Interviewer: The target is a DUF721 domain-containing protein from Ignavibacteriota, possibly a single domain of it.

Target sequence: MLNKEYKSISEIIKDSAELNVIKQTADEYGVVNRFEEIFPELSKVAKPEKIESGFLTVKVENSVWRSELLYQKENLINKINSFFNKKIVTNIKFK

Starting nanobody, numbered sequentially along the chain: DVQLQASGGGSVQAGGSLRLSCVASQNNPDFPLPGWYRQVPGSQRERVALIFLDFPNYAGSVEGRFTISRDNAKNSIYLQMNNLKPEDSAVYYCRALSTKEYWGQGTQVTVSS

Folding the sequences together gives this model.
Amino acid sequence: MLNKEYKSISEIIKDSAELNVIKQTADEYGVVNRFEEIFPELSKVAKPEKIESGFLTVKVENSVWRSELLYQKENLINKINSFFNKKIVTNIKFK
Amino acid sequence: DVQLQASGGGSVQAGGSLRLSCVASQNNPDFPLPGWYRQVPGSQRERVALIFLDFPNYAGSVEGRFTISRDNAKNSIYLQMNNLKPEDSAVYYCRALSTKEYWGQGTQVTVSS
């Protein structure tokens, strides 16, 4: 008599993919929620809006600040990822 | 309203050193992105050094020779300039960037060959 309770390969892959989405969503939430903790100096000039698949969108109303932050993009990414000890952010858009 | 006062400029021979100071004149204004810029007549003001999120950042032409620092208790930033070259001759401006951009009045640095 064969056991009927094992999961198919496709069900295992689906369950793993759902867990990865949950982990990624939690990580991305952490970037947005703790942005001010990472960058207290930017709290009055830059507001994180969302992050999608490693792409962080940051609202910066001041054009001088937007230009400076764009110049510093890689340093911002590195500081975020070092804070979480994980590569969460791959790029930033300033709008 | 914040006013920045830059000082420490002067004339030196090539290879010499100068230290620039910039003091904010108002109540403990936030210095989230303080920096030094320089300008020669006929050119745009160019970035020399700034402190970005506690990390110093330098133009390639001055890296290894100039050191930016700050003392938040004194509302001051400094630029230590070593091994000066004639091409470093310019008016040096300090800048503080918060919600607004604030500039000092500049201090002249002249380096003779």
């Amino acid at each position: 008599m064969l056991n009927k309770e094992y999961k198919s390969i496709s069900e295992i892959i689906k369950d793993s993919a759902e867990l990865n989405v949950i982990k990624q969503t939690a990580d991305e939430y952490g970037v947005v929620n703790r942005f001010e903790e990472i960058f207290p100096e930017l709290s009055k000039v830059a507001k994180p809006e969302k992050i999608e698949s490693g792409f962080l969108t940051v609202k910066v109303e001041n054009s001088v600040w937007r230009s400076e932050l764009l110049y510093q993009k890689e340093n911002l990414i590195n500081k975020i990822n070092s804070f979480f000890n994980k590569k969460i952010v791959t790029n930033i858009k300033f709008k | 309203d914040v006013q920045l006062q830059a000082s420490g400029g002067g004339s030196v021979q090539a290879g010499g050193s100068l230290r620039l100071s910039c003091v904010a004149s108002q109540n403990n204004p936030d210095f989230p992105l303080p920096g030094w810029y320089r300008q020669v007549p006929g050119s745009q003001r160019e970035r020399v050094a700034l402190i970005f999120l506690d990390f110093p950042n330098y133009a390639g032409s001055v890296e290894g020779r100039f050191t930016i620092s700050r003392d938040n208790a004194k509302n001051s930033i400094y630029l230590q300039m070593n091994n000066l070259k004639p091409e470093d001759s310019a008016v040096y401006y300090c800048r503080a960037l918060s919600t607004k951009e604030y500039w000092g009045q500049g201090t002249q640095v002249t380096v003779s060959s």

All structures and effects on binding here are a prediction model's presumably reasonable guesses, and none has been measured.

Round one is p.Pro32Tyr/p.Phe52Ile/p.Asn57Ala. What do the old residues touch?

Designer: Pro32, in CDR1, rests against the target's Glu41 and Trp65. In CDR2, Phe52 covers target Leu69, Gln72, Asn75 and Leu76, while Asn57 grazes Tyr71, Gln72 and Asn75. The combination is predicted to be harmful. The variant has no reliable placement on the target, so I can't read new contacts or blame one substitution.

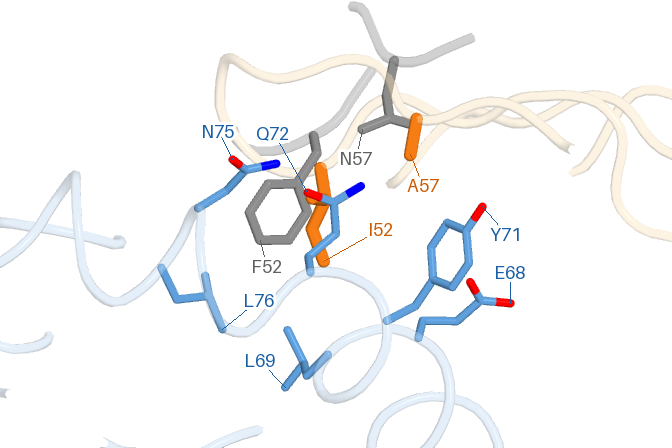
Binder substitutions p.Phe52Ile/p.Asn57Ala near target Leu69, Gln72 and Asn75, with old side chains in gray, new ones in orange and target residues in blue. Each close-up shows one of several predicted models, with close polar atoms joined by dashes; the text goes by what most predictions agree on, which may be fewer bonds.

Interviewer: Round two tries p.Phe52Gly/p.Phe55Leu/p.Ser98Gly on the starting design.

Designer: Besides Phe52, that changes Phe55 in CDR2, which brushes target Lys79, and Ser98 in CDR3, whose backbone hydrogen-bonds to target Trp65. Predicted binding is weaker. The docking is again uncertain. Glycine removes the whole ring at 52, a plausible cost, though the other substitutions could contribute.

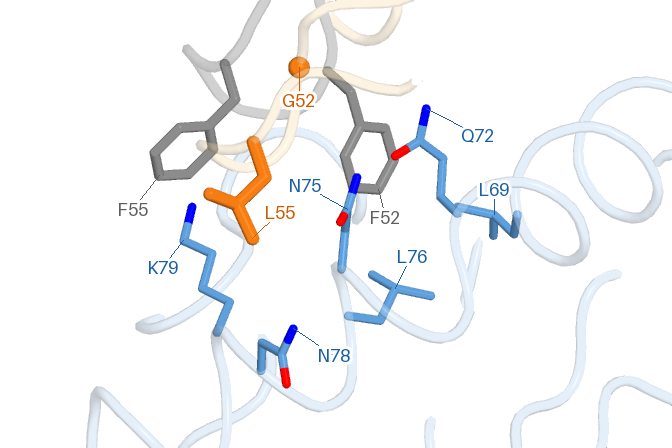
Binder p.Phe52Gly/p.Phe55Leu beside target Leu69, Gln72, Leu76 and Lys79.

Interviewer: What about p.Phe52Arg/p.Asp54His/p.Glu101Val in round three?

Designer: Phe52 lies on its helical patch, Asp54 in CDR2 sits near the like-charged target Glu41, and Glu101 in CDR3 skims target Val64. Predicted affinity decreases. No dependable arrangement emerges. A charged arginine may suit the target's leucines poorly, but these effects can't be separated.

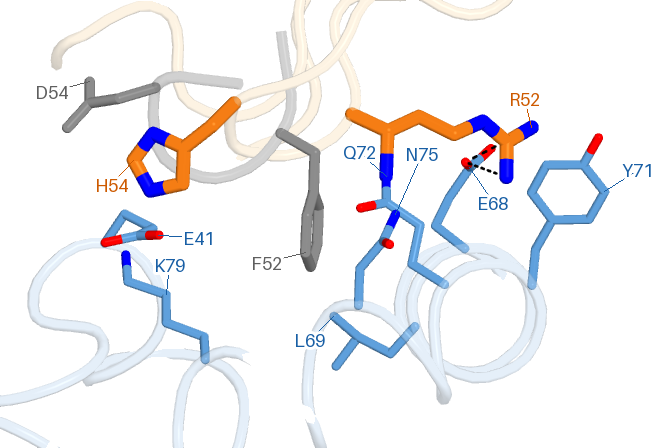
Binder p.Phe52Arg/p.Asp54His with target Glu41, Leu69 and Gln72.

Interviewer: Round four brings p.Leu50Ile/p.Arg95Asn/p.Ser98Asp.

Designer: Leu50 in CDR2 lightly contacts target Glu68 and Gln72. Arg95 in CDR3 forms a salt bridge with that glutamate, and Ser98 has its backbone bond to target Trp65. This variant is inferior by the score. Its position on the target is unresolved. I suspect the arginine's lost charge, which asparagine cannot replace.

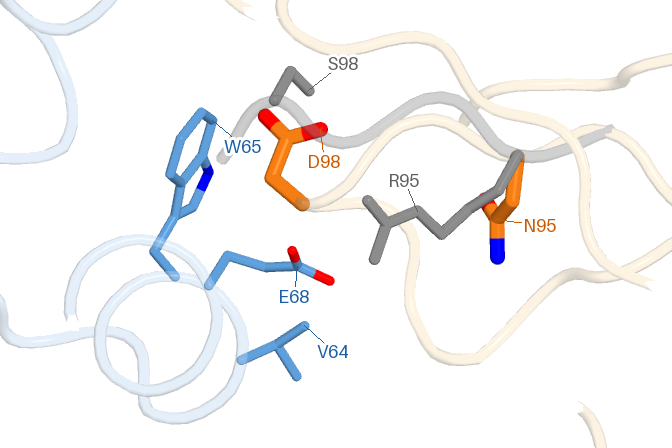
Binder p.Arg95Asn/p.Ser98Asp, laid onto the earlier design's pose, near target Val64, Trp65 and Glu68.

Interviewer: And round five, p.Phe52Asn/p.Leu53Val/p.Ser98Gln?

Designer: Phe52 and Ser98 start as before, and Leu53 in CDR2 nestles against target Phe39, Glu41 and Leu42. The set is predicted to be harmful. There is no trustworthy complex to inspect, although shrinking two neighboring hydrophobic side chains could leave much less surface buried.

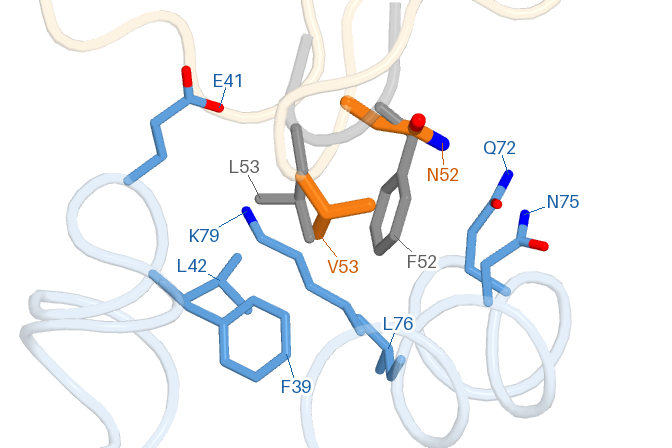
Binder p.Phe52Asn/p.Leu53Val facing target Phe39, Leu42, Gln72 and Leu76.

Interviewer: Round six pairs p.Phe55Ser/p.Arg95Gly.

Designer: Phe55 has only its marginal contact with target Lys79, while Arg95 has the salt bridge to target Glu68. Predicted affinity falls. This variant also fails to settle convincingly on the target. Arg95 has more to lose, so it is the likelier cause, though it isn't isolated here. The incumbent, meaning the best design so far, is still the starting one.

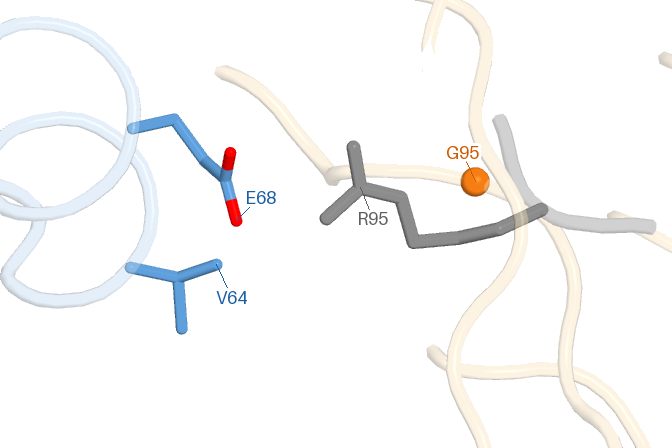
Binder p.Arg95Gly near target Val64 and Glu68.

Interviewer: What happens with p.Leu33Ile alone in round seven?

Designer: Leu33, in CDR1, leans on target Trp65 and Glu68. The swap is predicted to be harmless, with no real gain, and isn't kept. Isoleucine retains the tryptophan contact and lets go of the glutamate, suggesting that a similar hydrophobic side chain is enough here.

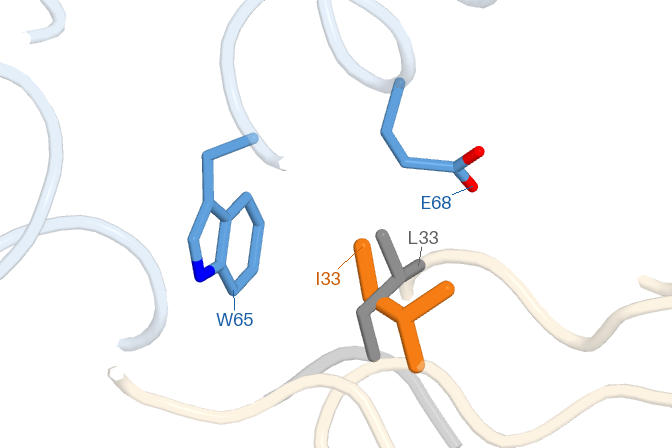
Binder p.Leu33Ile next to target Trp65 and Glu68.

Interviewer: Round eight is p.Pro32Thr/p.Asp54Lys.

Designer: Pro32 touches target Glu41 and Trp65, and Asp54 puts a negative charge near that same glutamate. Predicted binding is about the same, so the incumbent stays. Thr32 keeps both contacts, while Lys54 only grazes Glu41. Reversing a charge evidently doesn't guarantee a salt bridge.

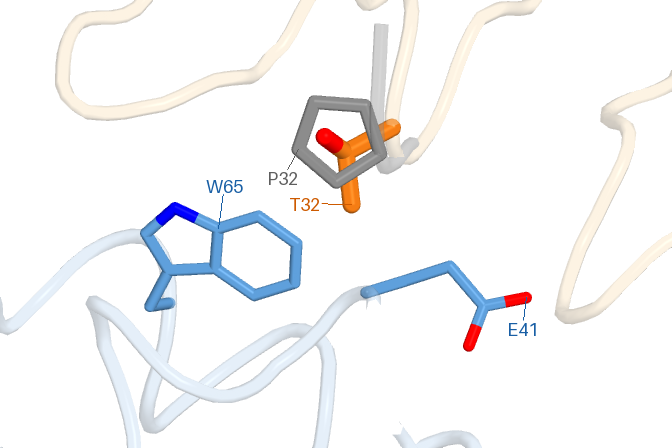
Binder p.Pro32Thr against target Glu41 and Trp65.

Interviewer: How does p.Thr99Ser fare in round nine?

Designer: Thr99, in CDR3, hydrogen-bonds through its backbone to Asn62 in a target loop. Predicted affinity is essentially unchanged, and threonine stays. Ser99 makes only faint contact with Asn62, so that bond may contribute little.

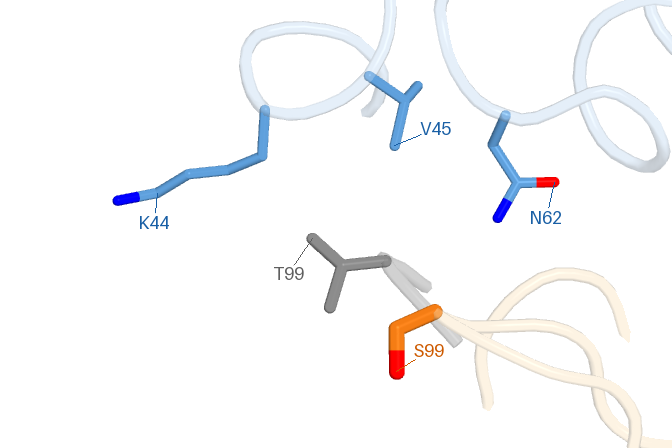
Binder p.Thr99Ser near target Lys44, Val45 and Asn62.

Interviewer: Round ten combines p.Pro29Ser/p.Leu50Ile/p.Asn57Gln.

Designer: Pro29, in CDR1, has no consistent target contact. Leu50 skims target Glu68 and Gln72, and Asn57 skims Tyr71, Gln72 and Asn75. The modelled interface improves, and all three enter the incumbent. Gln57 now hydrogen-bonds to target Gln72, Ile50 just brushes that residue, and Ser29 still has no steady partner. Glutamine's extra methylene may give the amide the reach it needs, but the credit belongs to the trio.

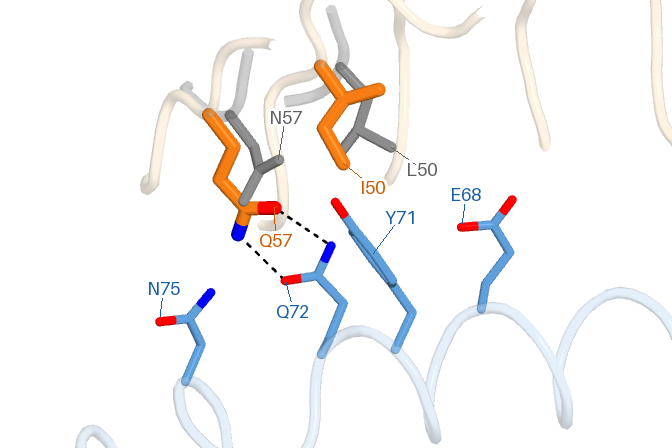
Binder p.Leu50Ile/p.Asn57Gln with target Glu68, Tyr71, Gln72 and Asn75.

Interviewer: Round eleven applies p.Phe55Asp to that design.

Designer: In this incumbent, Phe55 makes no lasting contact with the target. The substitution is predicted to be helpful and is carried forward. Asp55 hydrogen-bonds to target Asn75. An idle ring gives way to a polar group with a partner, and a negative charge probably also suits the nearby target Lys79.

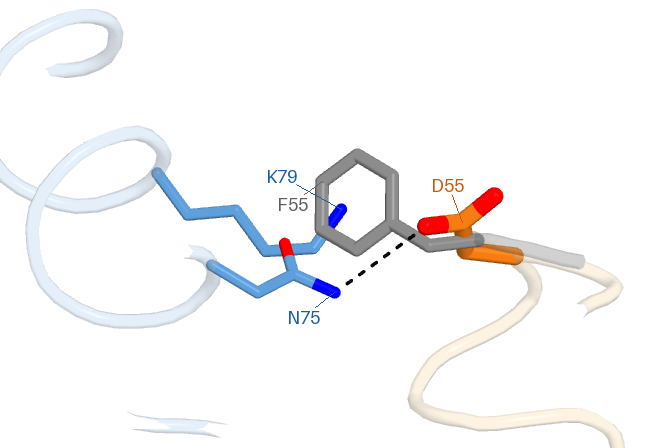
Binder p.Phe55Asp beside target Asn75 and Lys79.

Interviewer: What does p.Leu53Asn do in round twelve?

Designer: Leu53 now sits against target Phe39, Glu41, Leu42 and Lys79. Predicted binding is far weaker, so leucine stays. Asn53 manages only glancing contacts with target Ile38, Phe39, Glu41 and Lys79, and loses Leu42. The two side chains are roughly alike in shape, so the likely problem is a polar amide facing a hydrophobic patch.

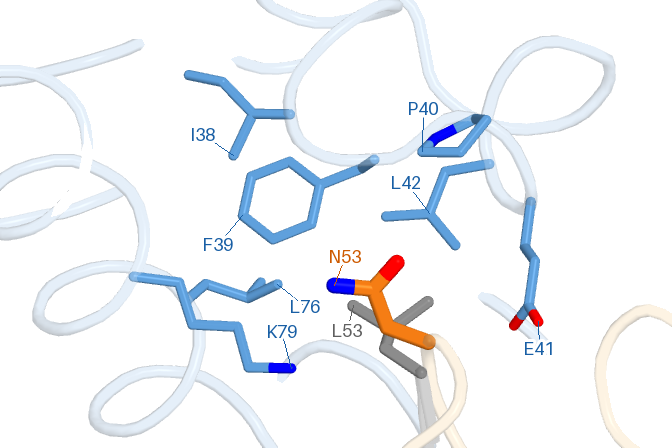
Binder p.Leu53Asn among target Ile38, Phe39, Glu41, Leu42 and Lys79.

Interviewer: Round thirteen is p.Asp54Thr/p.Ser98Asp.

Designer: Asp54 is still close to target Glu41, and Ser98 still bonds to target Trp65. The pair is predicted to be neutral and isn't adopted. Thr54 removes the like charge but finds no steady partner. Asp98 keeps the hydrogen bond, presumably because it uses the backbone. That makes p.Ser98Asp a less likely culprit in round four.

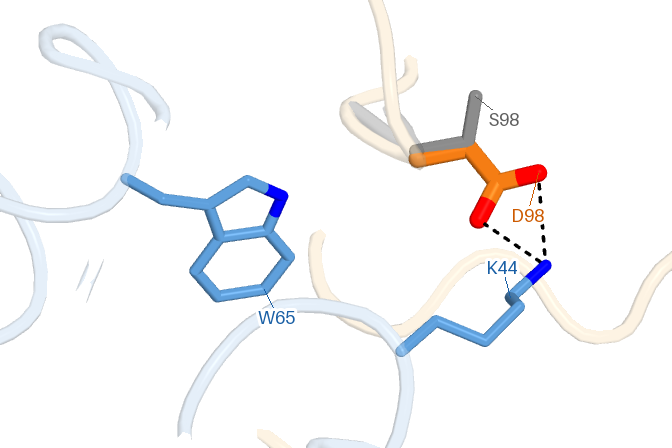
Binder p.Ser98Asp near target Lys44 and Trp65.

Interviewer: And p.Glu101Asp in round fourteen?

Designer: Glu101 only just reaches target Val64. Predicted affinity holds about level, and the incumbent stands. Asp101 has the same faint contact, and binder Thr99 picks up one with target Lys44. Shortening a peripheral side chain while keeping its charge seems to matter little.

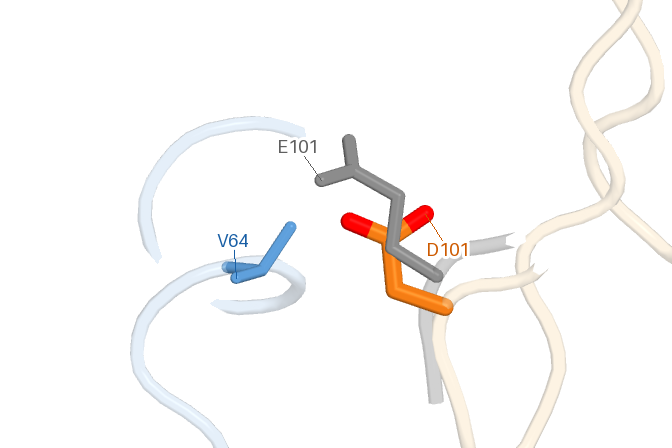
Binder p.Glu101Asp near target Val64.

Interviewer: Round fifteen tries p.Leu53Pro/p.Asp55Phe.

Designer: Leu53 has its patch of target Phe39, Glu41, Leu42 and Lys79, and Asp55 its hydrogen bond to target Asn75. The modelled interface deteriorates, so neither is kept. Pro53 holds on to Lys79 alone, and Phe55 lies against Asn75. Elsewhere, binder Phe52 gains target Leu42 and Trp65, while binder Asp54 trades the neighborhood of Glu41 for a salt bridge with Lys79. Those gains apparently don't compensate for giving up the leucine and undoing round eleven.

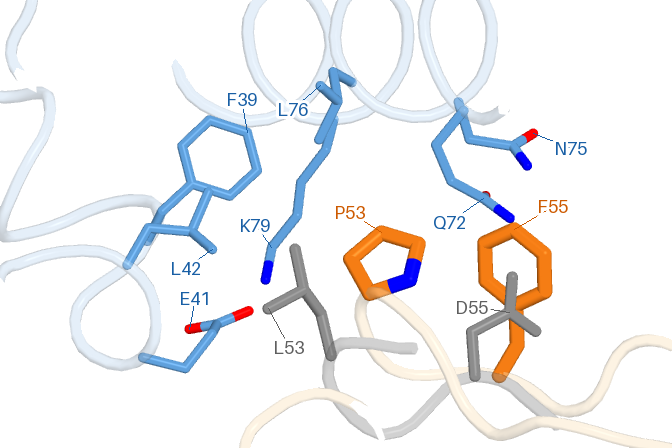
Binder p.Leu53Pro/p.Asp55Phe with target Phe39, Glu41, Leu42, Asn75 and Lys79.

Interviewer: What about p.Arg95Leu in round sixteen?

Designer: Arg95 supplies its salt bridge to target Glu68. Predicted affinity decreases sharply, and the arginine stays. Leu95 merely brushes target Val64. Binder Thr99 loses its backbone bond to target Asn62 but gains Lys44, and binder Glu101 settles against Val64. This single substitution points to the charge pair as an anchor, which fits the asparagine and glycine variants in rounds four and six.

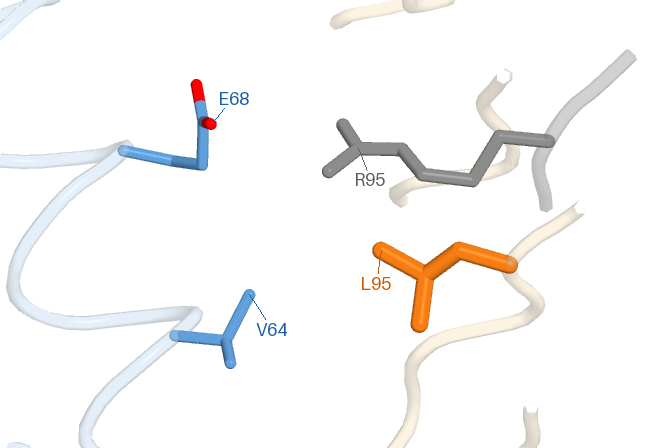
Binder p.Arg95Leu near target Val64 and Glu68.

Interviewer: Round seventeen is p.Pro34Val/p.Asp54His.

Designer: Pro34, in CDR1, has no regular target contact, and Asp54 faces the like charge of target Glu41. Predicted binding is stronger, and both join the incumbent. His54 hydrogen-bonds to Glu41, while Val34 has no steady contact either. Binder Phe52 gains target Trp65 as binder Leu33 loses it, and binder Leu53 loses target Lys79.

Replacing repulsion with a hydrogen bond may help, since the lysine and threonine variants removed the negative charge without bonding and gained nothing. Val34 could also reshape the loop, so I can't divide the credit. Histidine's presence in round three, where Phe52 was lost, shows that it is no guarantee.

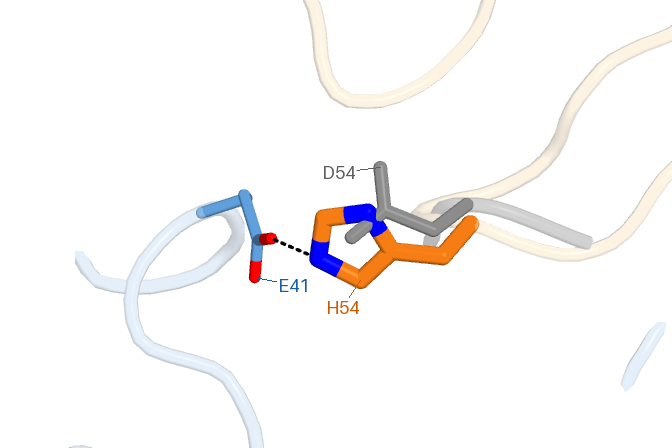
Binder p.Asp54His beside target Glu41.

Interviewer: How does p.His54Arg compare in round eighteen?

Designer: His54 starts with that hydrogen bond to target Glu41. Predicted affinity is much the same, so histidine stays. Arg54 forms a salt bridge with the glutamate, suggesting that either kind of pairing serves about equally well.

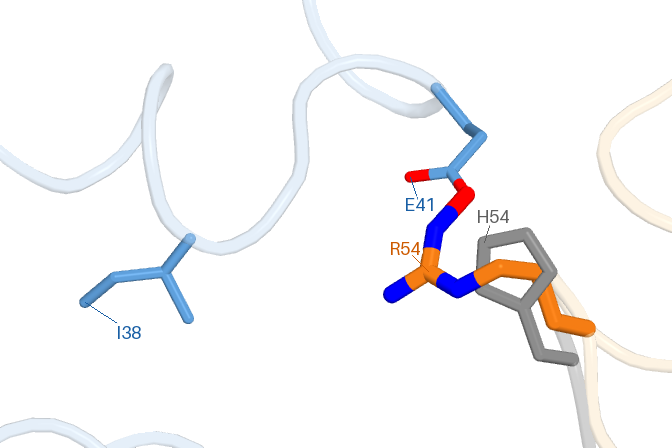
Binder p.His54Arg with target Ile38 and Glu41.

Interviewer: Which design is best overall?

Designer: The one from round seventeen, carrying p.Pro29Ser/p.Pro34Val/p.Leu50Ile/p.Asp54His/p.Phe55Asp/p.Asn57Gln. Its predicted binding is far stronger than the starting design's, and its interface is modelled with confidence.

Its sequence is: DVQLQASGGGSVQAGGSLRLSCVASQNNSDFPLVGWYRQVPGSQRERVAIIFLHDPQYAGSVEGRFTISRDNAKNSIYLQMNNLKPEDSAVYYCRALSTKEYWGQGTQVTVSS

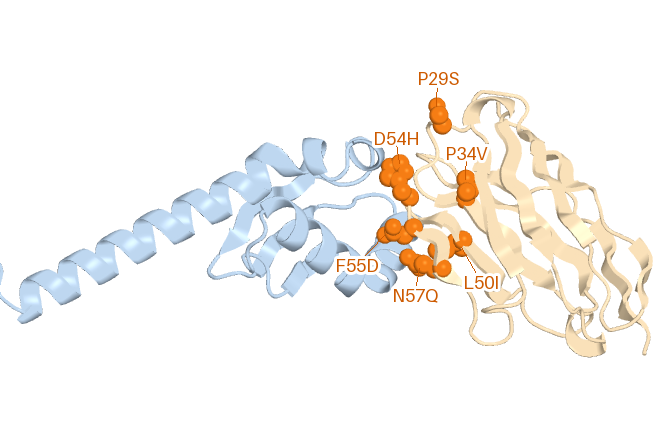
The whole final complex, with the target in pale blue, the binder in pale orange and side chains that differ from the start as orange spheres.

Interviewer: So what does this target want from a binder?

Designer: The predictions favor a hydrophobic center with well-matched polar partners around it. Binder Leu53 covers target Phe39, Glu41 and Leu42, and binder Phe52 spans Leu42, Trp65, Leu69, Gln72 and Leu76. Every variant lacking Phe52 fares worse, though always with other substitutions present. Binder Pro32 and Leu97 add packing around target Trp65.

Target Glu68 appears to want positive charge, supplied by binder Arg95 and by framework Arg47, which is never varied. Around the rim, the predictions favor histidine or arginine at binder position 54 for target Glu41, aspartate at 55, which ends up salt-bridged to target Lys79, and glutamine at 57 for target Gln72. Binder positions 32, 33, 98, 99 and 101 tolerate some modest changes without gain.

They argue against removing the charge at binder position 95, putting a polar residue or proline at 53, and giving up the aromatic ring at 52.